The target was a bacterial HicB-like antitoxin domain-containing protein.

Target sequence: MKQKVLNYTAVFQKEPDGGYTVFVPMLPGCVSYGEDLEEAKKMINEAIELYIESLSEHKEEIPTEENIFYSQININPSKLNTSYA

Starting antibody Fv, numbered sequentially along each chain (heavy H:, light L:, target unprefixed): VH: QVQLVQSGAEVKKPGASVKVSCKASGYISPYQRMNWMRQAPGQGLEWMGWIVPVGNATTYADKFQGRVTFTLDTSISTAYMELSRLRSDDTAVYYCARQNLYPGGFGLDYWGQGTLVTVSS VL: DVVMTQSPLSLPVTLGQPASISCRSSQSLLLSSGKNYLHWYLQKPGQSPQLLIYLASNRFSGVPDRFSGSGSGTDFTLKISRVEAEDVGVYYCMQSYLWRPTFGQGTKLEIK

Predicted starting complex, target first:
């Protein structure tokens, strides 16, 4: 049996002053930063590894995304009752 | 150069609560953890926990679990630490310190000036 | 919990001479990436701690090059090549490998 790889969704936020903040919704407090997407991806990979090693050391359950699905939901703003002057 | 300015010294009676503020001179980025430490007179540094802006995620040291609460108000770049049910052995200088995960990650690169909390009857 | 043990706890040094402070952790601080999650701080008299060395060997911005850090895994050393009067204070090591950082007891450096 091949060892199953742990997979986590990372969310990248573009910062006003440049670069990206990146975090992992399934790992609360697992955050990092990079000056571009490639660096941010590298940095969050290291943060995830540290996070998982810390959970294992404390004998805590390691969360998975096994039954989690992500999708975008499109909303047409013209059909909304938004505030107007 | 980042500056962290904490609220002033406080004198409290046993059983009371104290809330210490820590204001950053600039924008608190979502990836910057704010750590809280304390130092009893003549003693070493003791980590109390951290808070990070993303999701207001917090971690508290076991010793303080149930007595301490960290909050953030990002609109004014201010972190707060509230410690309840104070005892005389809570007398200490309380510090906030920033932990930046890029670059120099995992170190506490900038510290507040400290807030003396004295608990006496 | 990861226990950090410093030695010596008191370090009198003659001005201009070298100084060395040891820090030992109860568990390895080396992650598979090759990074050691060990940091050094100086608390000068009456002041807040200040970061000197991060990730075992990297000097923080503005730290004089007479300060250096070395070591890996469980054994770490902070060295001052030539002690100056402004170096007086208490030195702490801190681990950040686990999500619960811990500090060493401190090493008080003083000029004899």
């Amino acid at each position: 049996m091949k060892q199953k790889v742990l997979n986590y969704t990372a969310v990248f936020q573009k910062e006003p002053d440049g670069g990206y903040t990146v975090f992992v919704p399934m790992l609360p407090g697992c955050v990092s930063y990079g000056e571009d997407l490639e660096e941010a991806k590298k940095m969050i990979n290291e943060a995830i590894e540290l996070y998982i090693e810390s959970l294992s050391e404390h004998k805590e359950e390691i969360p998975t995304e096994e039954n989690i699905f992500y999708s975008q939901i499109n909303i047409n703003p013209s059909k909304l009752n938004t505030s107007y002057a | 150069q980042v500056q962290l300015v904490q609220s002033g010294a406080e004198v409290k009676k046993p059983g009371a609560s104290v809330k210490v503020s820590c204001k950053a001179s600039g924008y608190i980025s979502p990836y910057q953890r704010m750590n809280w430490m304390r130092q009893a007179p003549g003693q070493g540094l003791e980590w109390m926990g951290w808070i990070v802006p993303v999701g207001n995620a917090t971690t508290y040291a076991d010793k303080f679990q149930g007595r301490v609460t960290f909050t953030l108000d990002t609109s004014i770049s201010t972190a707060y630490m509230e410690l309840s049910r104070l005892r005389s052995d809570d007398t200490a200088v309380y510090y906030c310190a920033r932990q930046n995960l890029y670059p120099g990650g995992f170190g506490l690169d900038y510290w507040g000036q400290g807030t003396l909390v004295t608990v006496s009857s | 919990d990861v226990v950090m043990t410093q030695s010596p706890l008191s370090l009198p040094v003659t001005l201009g001479q070298p100084a060395s402070i040891s820090c030992r952790s109860s568990q390895s601080l080396l992650l598979s990436s090759g990074k050691n999650y060990l940091h050094w701080y100086l608390q000068k008299p009456g002041q807040s701690p200040q970061l000197l060395i991060y990730l075992a060997s990297n000097r923080f911005s503005g730290v004089p090059d007479r300060f250096s850090g070395s070591g890996s895994g469980t054994d770490f050393t902070l060295k001052i090549s030539r002690v100056e009067a402004e170096d007086v204070g208490v030195y702490y090591c801190m681990q950040s490998y686990l999500w619960r950082p811990t500090f060493g007891q401190g090493t008080k450096l003083e000029i004899k």

The structures and outcomes described here were predicted by a structural model and, though plausible, were not checked by experiment.

## Mutant 1: H:106 and L:99

Substituting F to Y at position H:106 and W to H at position L:99 gave a better predicted binder, which became the reference. Either ring at H:106 rested on target L50. L:H99 kept the backbone hydrogen bond to target S54 and added a second bond to it, while L:S33 gained contact with E46. The extra bond may have helped, but neither substitution was tested alone.

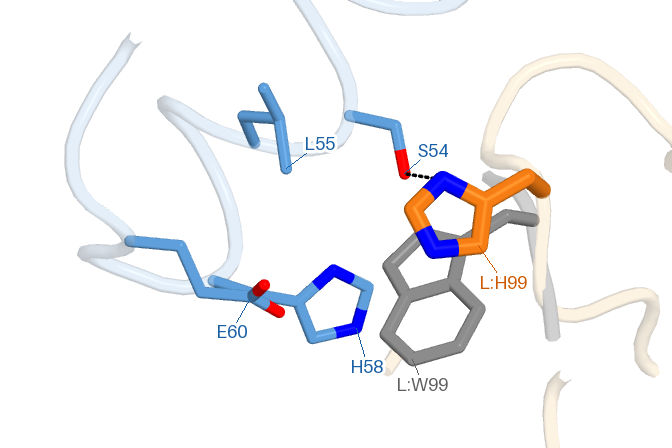
W to H at position L:99, with the old side chain gray, the new one orange, and target S54, L55, H58 and E60 blue. In every panel, a dashed line is a polar contact in that particular model; some don't hold up in repeat predictions, and the text doesn't count them.

## Mutant 2: H:102

Predicted affinity rose sharply with Y to G at position H:102, and the substitution was carried forward. The tyrosine had leaned on target Y33, whereas glycine only grazed S32, Y33 and M43. Contacts alone did not explain the gain. Perhaps the ring had crowded the interface, or glycine's flexible backbone let CDR-H3 settle more comfortably.

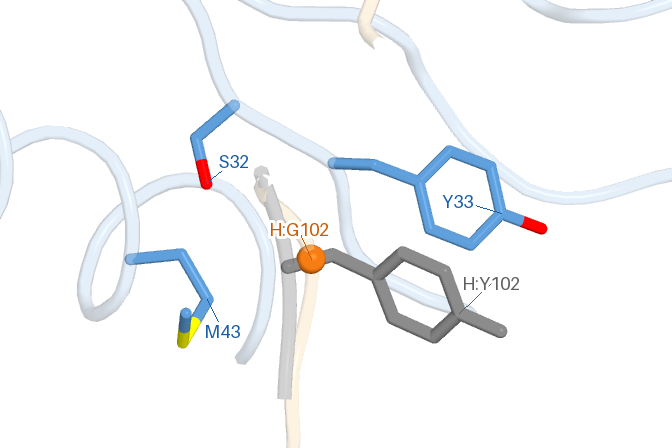
Y to G at position H:102, beside target S32, Y33 and M43.

## Mutant 3: H:101 and H:106

Together, L to S at position H:101 and Y to M at position H:106 were predicted to destabilize the complex greatly. H:L101 had covered target V31 and hydrogen-bonded through its backbone to S32; serine merely brushed that strand. H:M106 lay against V31 instead of L50, and the antibody shifted on the target. Disturbing two hydrophobic supports probably unseated it, and the reference stayed unchanged.

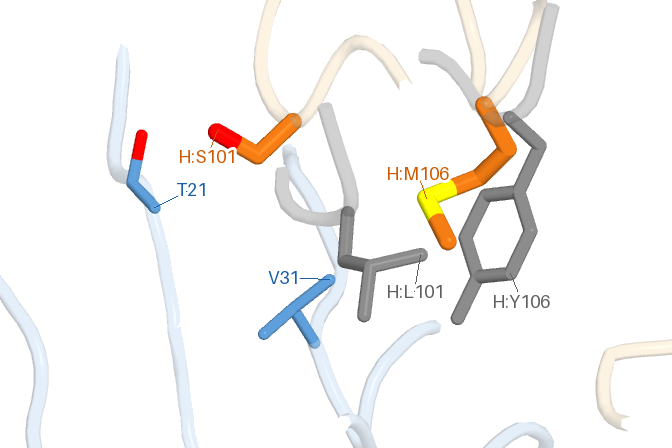
L to S at position H:101 and Y to M at position H:106 near target T21 and V31, with the old binder overlaid on the new pose.

## Mutant 4: H:50 and H:52

The mutant with W to N at position H:50 and V to L at position H:52 was a much poorer predicted binder and was dropped. H:W50 had lain over target G29, with H:V52 just reaching G29 and V31. The mutant could not be placed reliably, so its contacts were unknown. Glycine leaves its backbone exposed, and a broad ring plausibly covered that surface better than asparagine could, though the bulkier leucine may also have interfered.

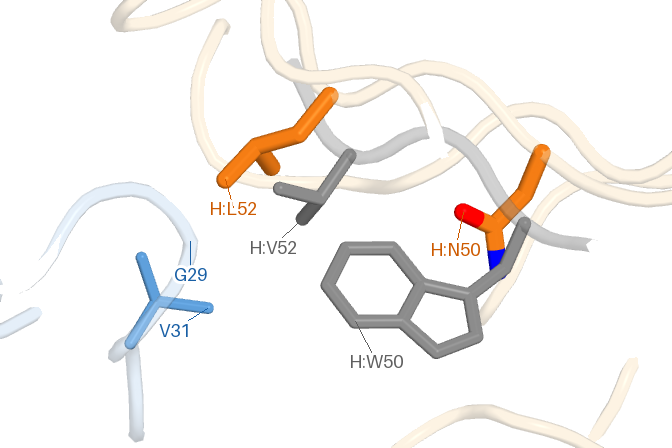
W to N at position H:50 and V to L at position H:52, with target G29 and V31.

## Mutant 5: H:30

P to T at position H:30 was predicted to diminish binding and was not kept. Proline had nestled against target E15 and T21. Threonine hydrogen-bonded to both, but H:P103 lost contact with Y33. New hydrogen bonds must replace bonds to water, and these may not have repaid the loss of proline's fit and rigidity.

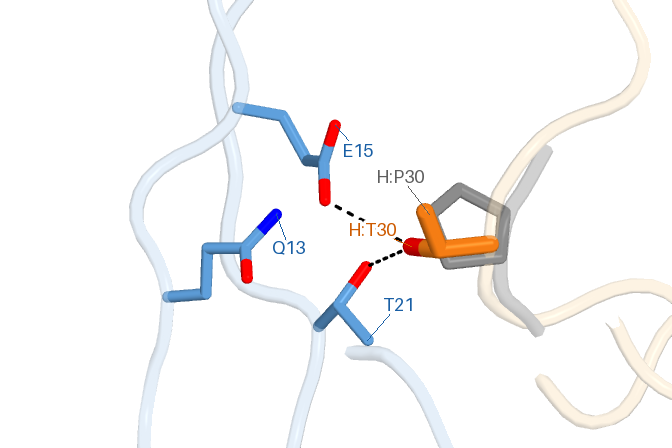
P to T at position H:30, near target Q13, E15 and T21.

## Mutant 6: L:97

With Y to K at position L:97, predicted affinity fell steeply, so the reference stood. Tyrosine had lain across target L50 and E53, hydrogen-bonding to the latter. Lysine still touched L50 and formed a salt bridge with E53, but H:Y106 moved from L50 to M43, and L:R100 lost its salt bridge to E60. The ring's shape apparently mattered more here than a complementary charge.

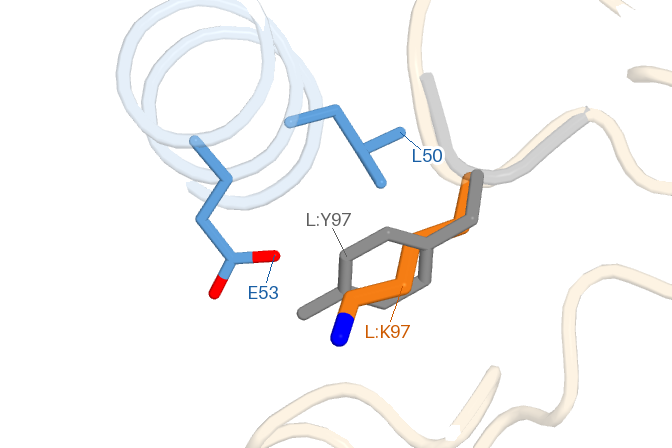
Y to K at position L:97, facing target L50 and E53.

## Mutant 7: L:32 and L:100

Combining S to E at position L:32 with R to Q at position L:100 produced a poorer predicted binder, which was set aside. The serine's hydrogen bond to target E49 gave way to two neighbouring negative charges. L:R100 had hydrogen-bonded to H58 and paired with E60, whereas glutamine held no lasting contact. Both changes made the binder more negative opposite an acidic surface, so either could have contributed.

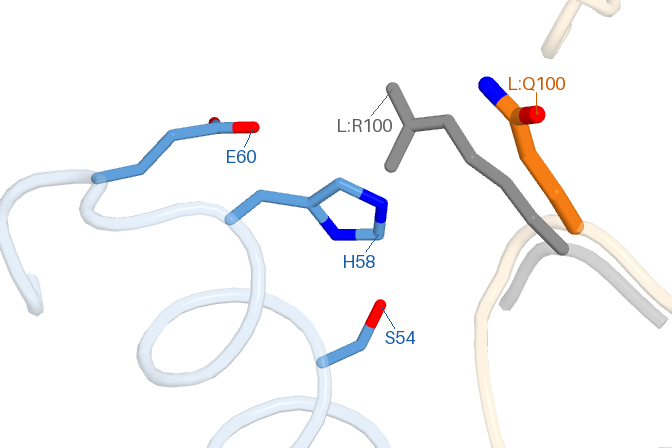
R to Q at position L:100, with target S54, H58 and E60.

## Mutant 8: H:106 and L:97

Y to L at position H:106 and Y to V at position L:97 were predicted to diminish binding severely, and neither was retained. H:L106 left target L50 and scarcely reached V31. L:V97 still met L50 but gave up E53, and the antibody changed its seating. The smaller aliphatic side chains seemed unable to replace the two rings around L50.

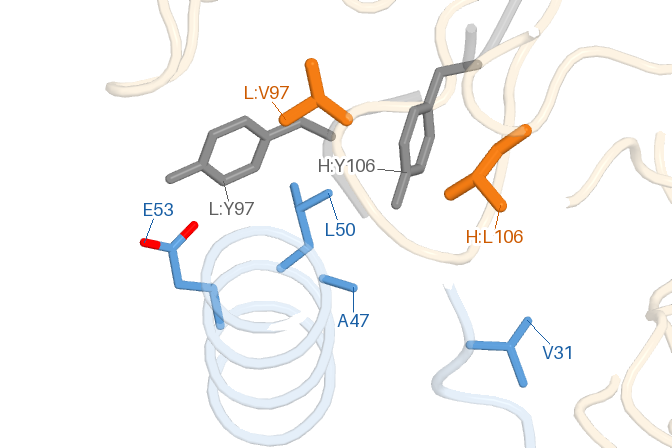
Y to L at position H:106 and Y to V at position L:97, near target V31, A47, L50 and E53.

## Mutant 9: H:31 and L:37

After Y to N at position H:31 and Y to P at position L:37, predicted affinity fell far below that of the reference, which remained in place. H:Y31 had covered target S32 and Y33; asparagine touched T21 instead. L:P37 lost both the hydrogen bond to E46 and the contact with L50, and L:S33 and L:K35 no longer rested against E46. Proline may have distorted CDR-L1, though its share of the loss could not be separated.

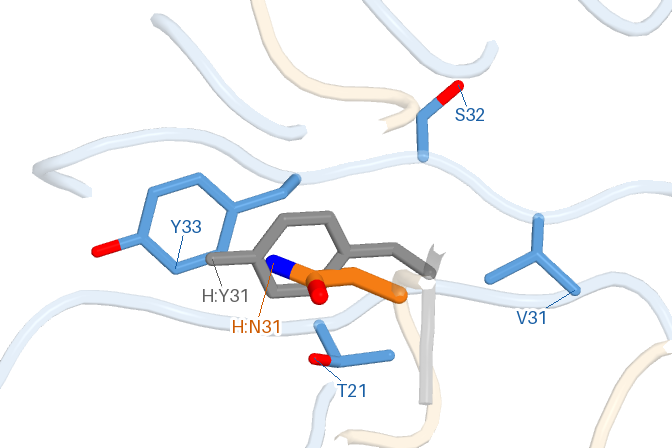
Y to N at position H:31, beside target T21, V31, S32 and Y33.

## Mutant 10: L:31 and L:97

Pairing L to Y at position L:31 with Y to N at position L:97 was predicted to destabilize the complex markedly, and the pair was discarded. L:L31 had touched target E46 and L50, while the new tyrosine lay on L50 and E53. L:N97 lost those two partners and only skimmed S54 and E57. CDR-L3 also slipped, with L:H99 losing its backbone bond to S54. A ring supplied by another loop apparently could not stand in for L:Y97.

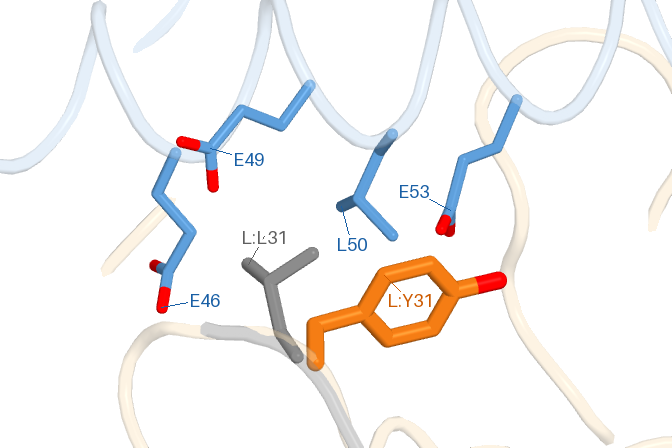
L to Y at position L:31, with target E46, E49, L50 and E53.

## Mutant 11: L:31

On its own, L to G at position L:31 made a poorer predicted binder, so leucine stayed. Where leucine had spanned target E46 and L50, glycine hardly reached E46. The binding orientation moved, and even H:L101 lost its backbone bond to S32, suggesting that the light-chain leucine helped position the whole Fv.

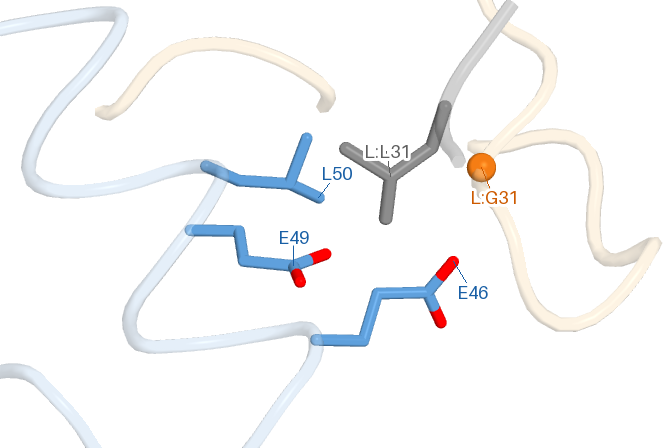
L to G at position L:31, opposite target E46, E49 and L50.

## Mutant 12: L:98 and L:99

L to D at position L:98 and H to L at position L:99 were predicted to boost binding, and this mutant became the reference. L:L98 had rested on target S54 and E57; aspartate instead hydrogen-bonded to S54 and H58. Like the histidine, L:L99 touched Y51 and S54 and made the backbone bond to S54. Aspartate plausibly suited its polar neighbours better, but the gain could be assigned only to the pair.

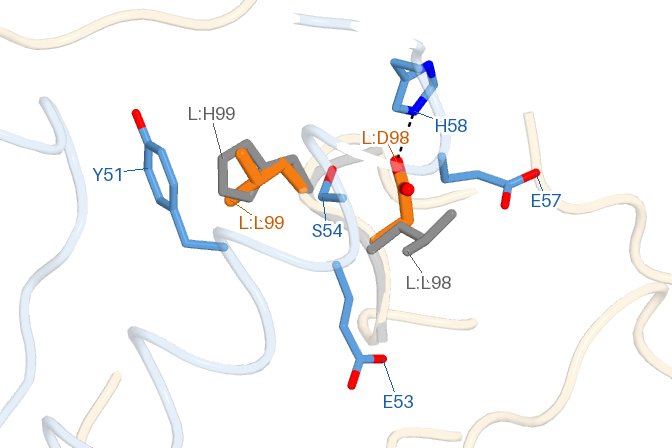
L to D at position L:98 and H to L at position L:99, among target Y51, E53, S54, E57 and H58.

## Mutant 13: H:32

When Q to P at position H:32 was introduced, predicted affinity fell, and glutamine was kept. Neither residue touched the target consistently. Nearby, H:P30 lost target T21, H:Y31 lost S32, and H:L101 lost its backbone bond to S32, although other contacts formed. The effect was probably indirect, with proline constraining the CDR-H1 backbone.

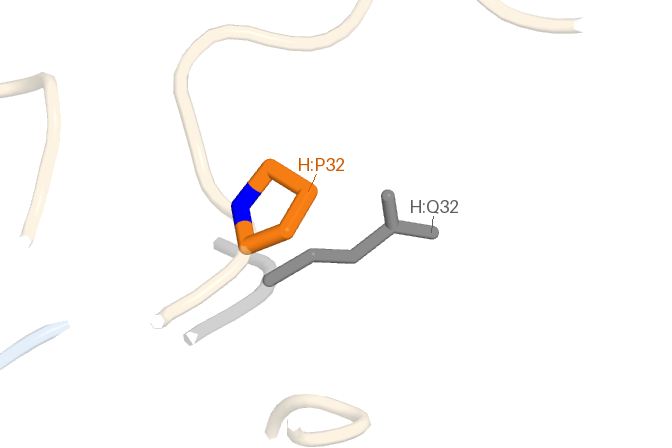
Q to P at position H:32, with no target residue near enough to draw.

## Mutant 14: H:101 and H:103

Substituting L to G at position H:101 and P to S at position H:103 was predicted to destabilize the complex, leaving the reference as it was. Glycine gave up target V31 and S32. H:P103 had fitted against Y33, E39 and M43, whereas serine touched A47 and hydrogen-bonded to the backbone of G29 and V31. H:Y106 also lost L50. The added polar bonds seemingly did not make up for the lost nonpolar contact.

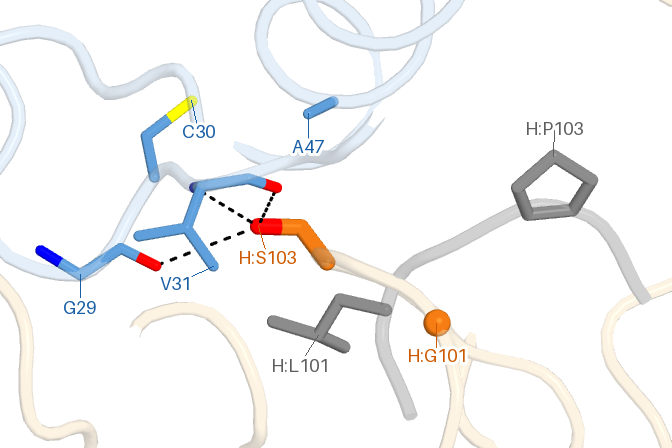
L to G at position H:101 and P to S at position H:103 near target G29, C30, V31 and A47, with the old binder overlaid on the new pose.

## Mutant 15: L:31

L to Y at position L:31, this time alone, was predicted to diminish binding and was not adopted. Tyrosine kept leucine's contacts with target E46 and L50 and added a hydrogen bond to E49. However, H:Y106 lost L50, H:Y31 lost S32, and the H:L101 backbone bond broke. The larger ring may have gained locally at the heavy chain's expense.

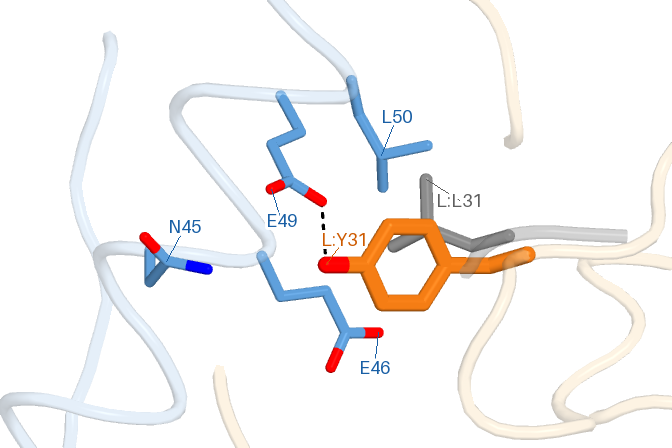
L to Y at position L:31, beside target N45, E46, E49 and L50.

## What the predictions favored

Mutant 12 was the best design, a far better predicted binder than the start, with a confidently modelled interface. It differed from the start by Y to G at position H:102, F to Y at position H:106, L to D at position L:98 and W to L at position L:99.

Final sequence: VH: QVQLVQSGAEVKKPGASVKVSCKASGYISPYQRMNWMRQAPGQGLEWMGWIVPVGNATTYADKFQGRVTFTLDTSISTAYMELSRLRSDDTAVYYCARQNLGPGGYGLDYWGQGTLVTVSS VL: DVVMTQSPLSLPVTLGQPASISCRSSQSLLLSSGKNYLHWYLQKPGQSPQLLIYLASNRFSGVPDRFSGSGSGTDFTLKISRVEAEDVGVYYCMQSYDLRPTFGQGTKLEIK

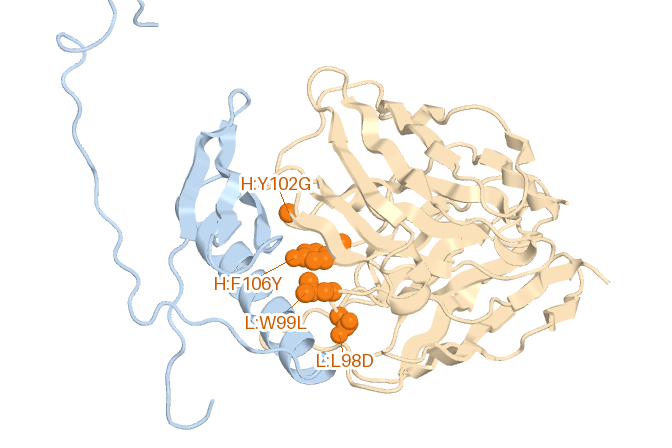
The final complex, with the target pale blue, the binder pale orange, and side chains differing from the start as orange spheres.

On the target's helix, the predictions favored surrounding L50 with the rings of H:Y106, L:Y37 and L:Y97, plus a medium-sized hydrophobic residue at L:31, where leucine beat both glycine and tyrosine. Target E46, E49 and E53 took hydrogen bonds from L:Y37, L:S32 and L:Y97, and E46 paired with L:K35. Near S54 and H58, the preferred combination was a hydrogen-bond acceptor, L:D98, beside the nonpolar L:L99.

Across the strands and adjoining loop, the favored design kept close packing from H:P30, H:Y31, H:W50, H:L101 and H:P103, with glycine rather than tyrosine at H:102. Several of these preferences rested only on paired substitutions. The predictions argued against removing the rings around L50, putting proline at H:32, placing an acid beside E49 while removing L:R100, and trading well-fitted nonpolar contacts for extra hydrogen bonds or a salt bridge.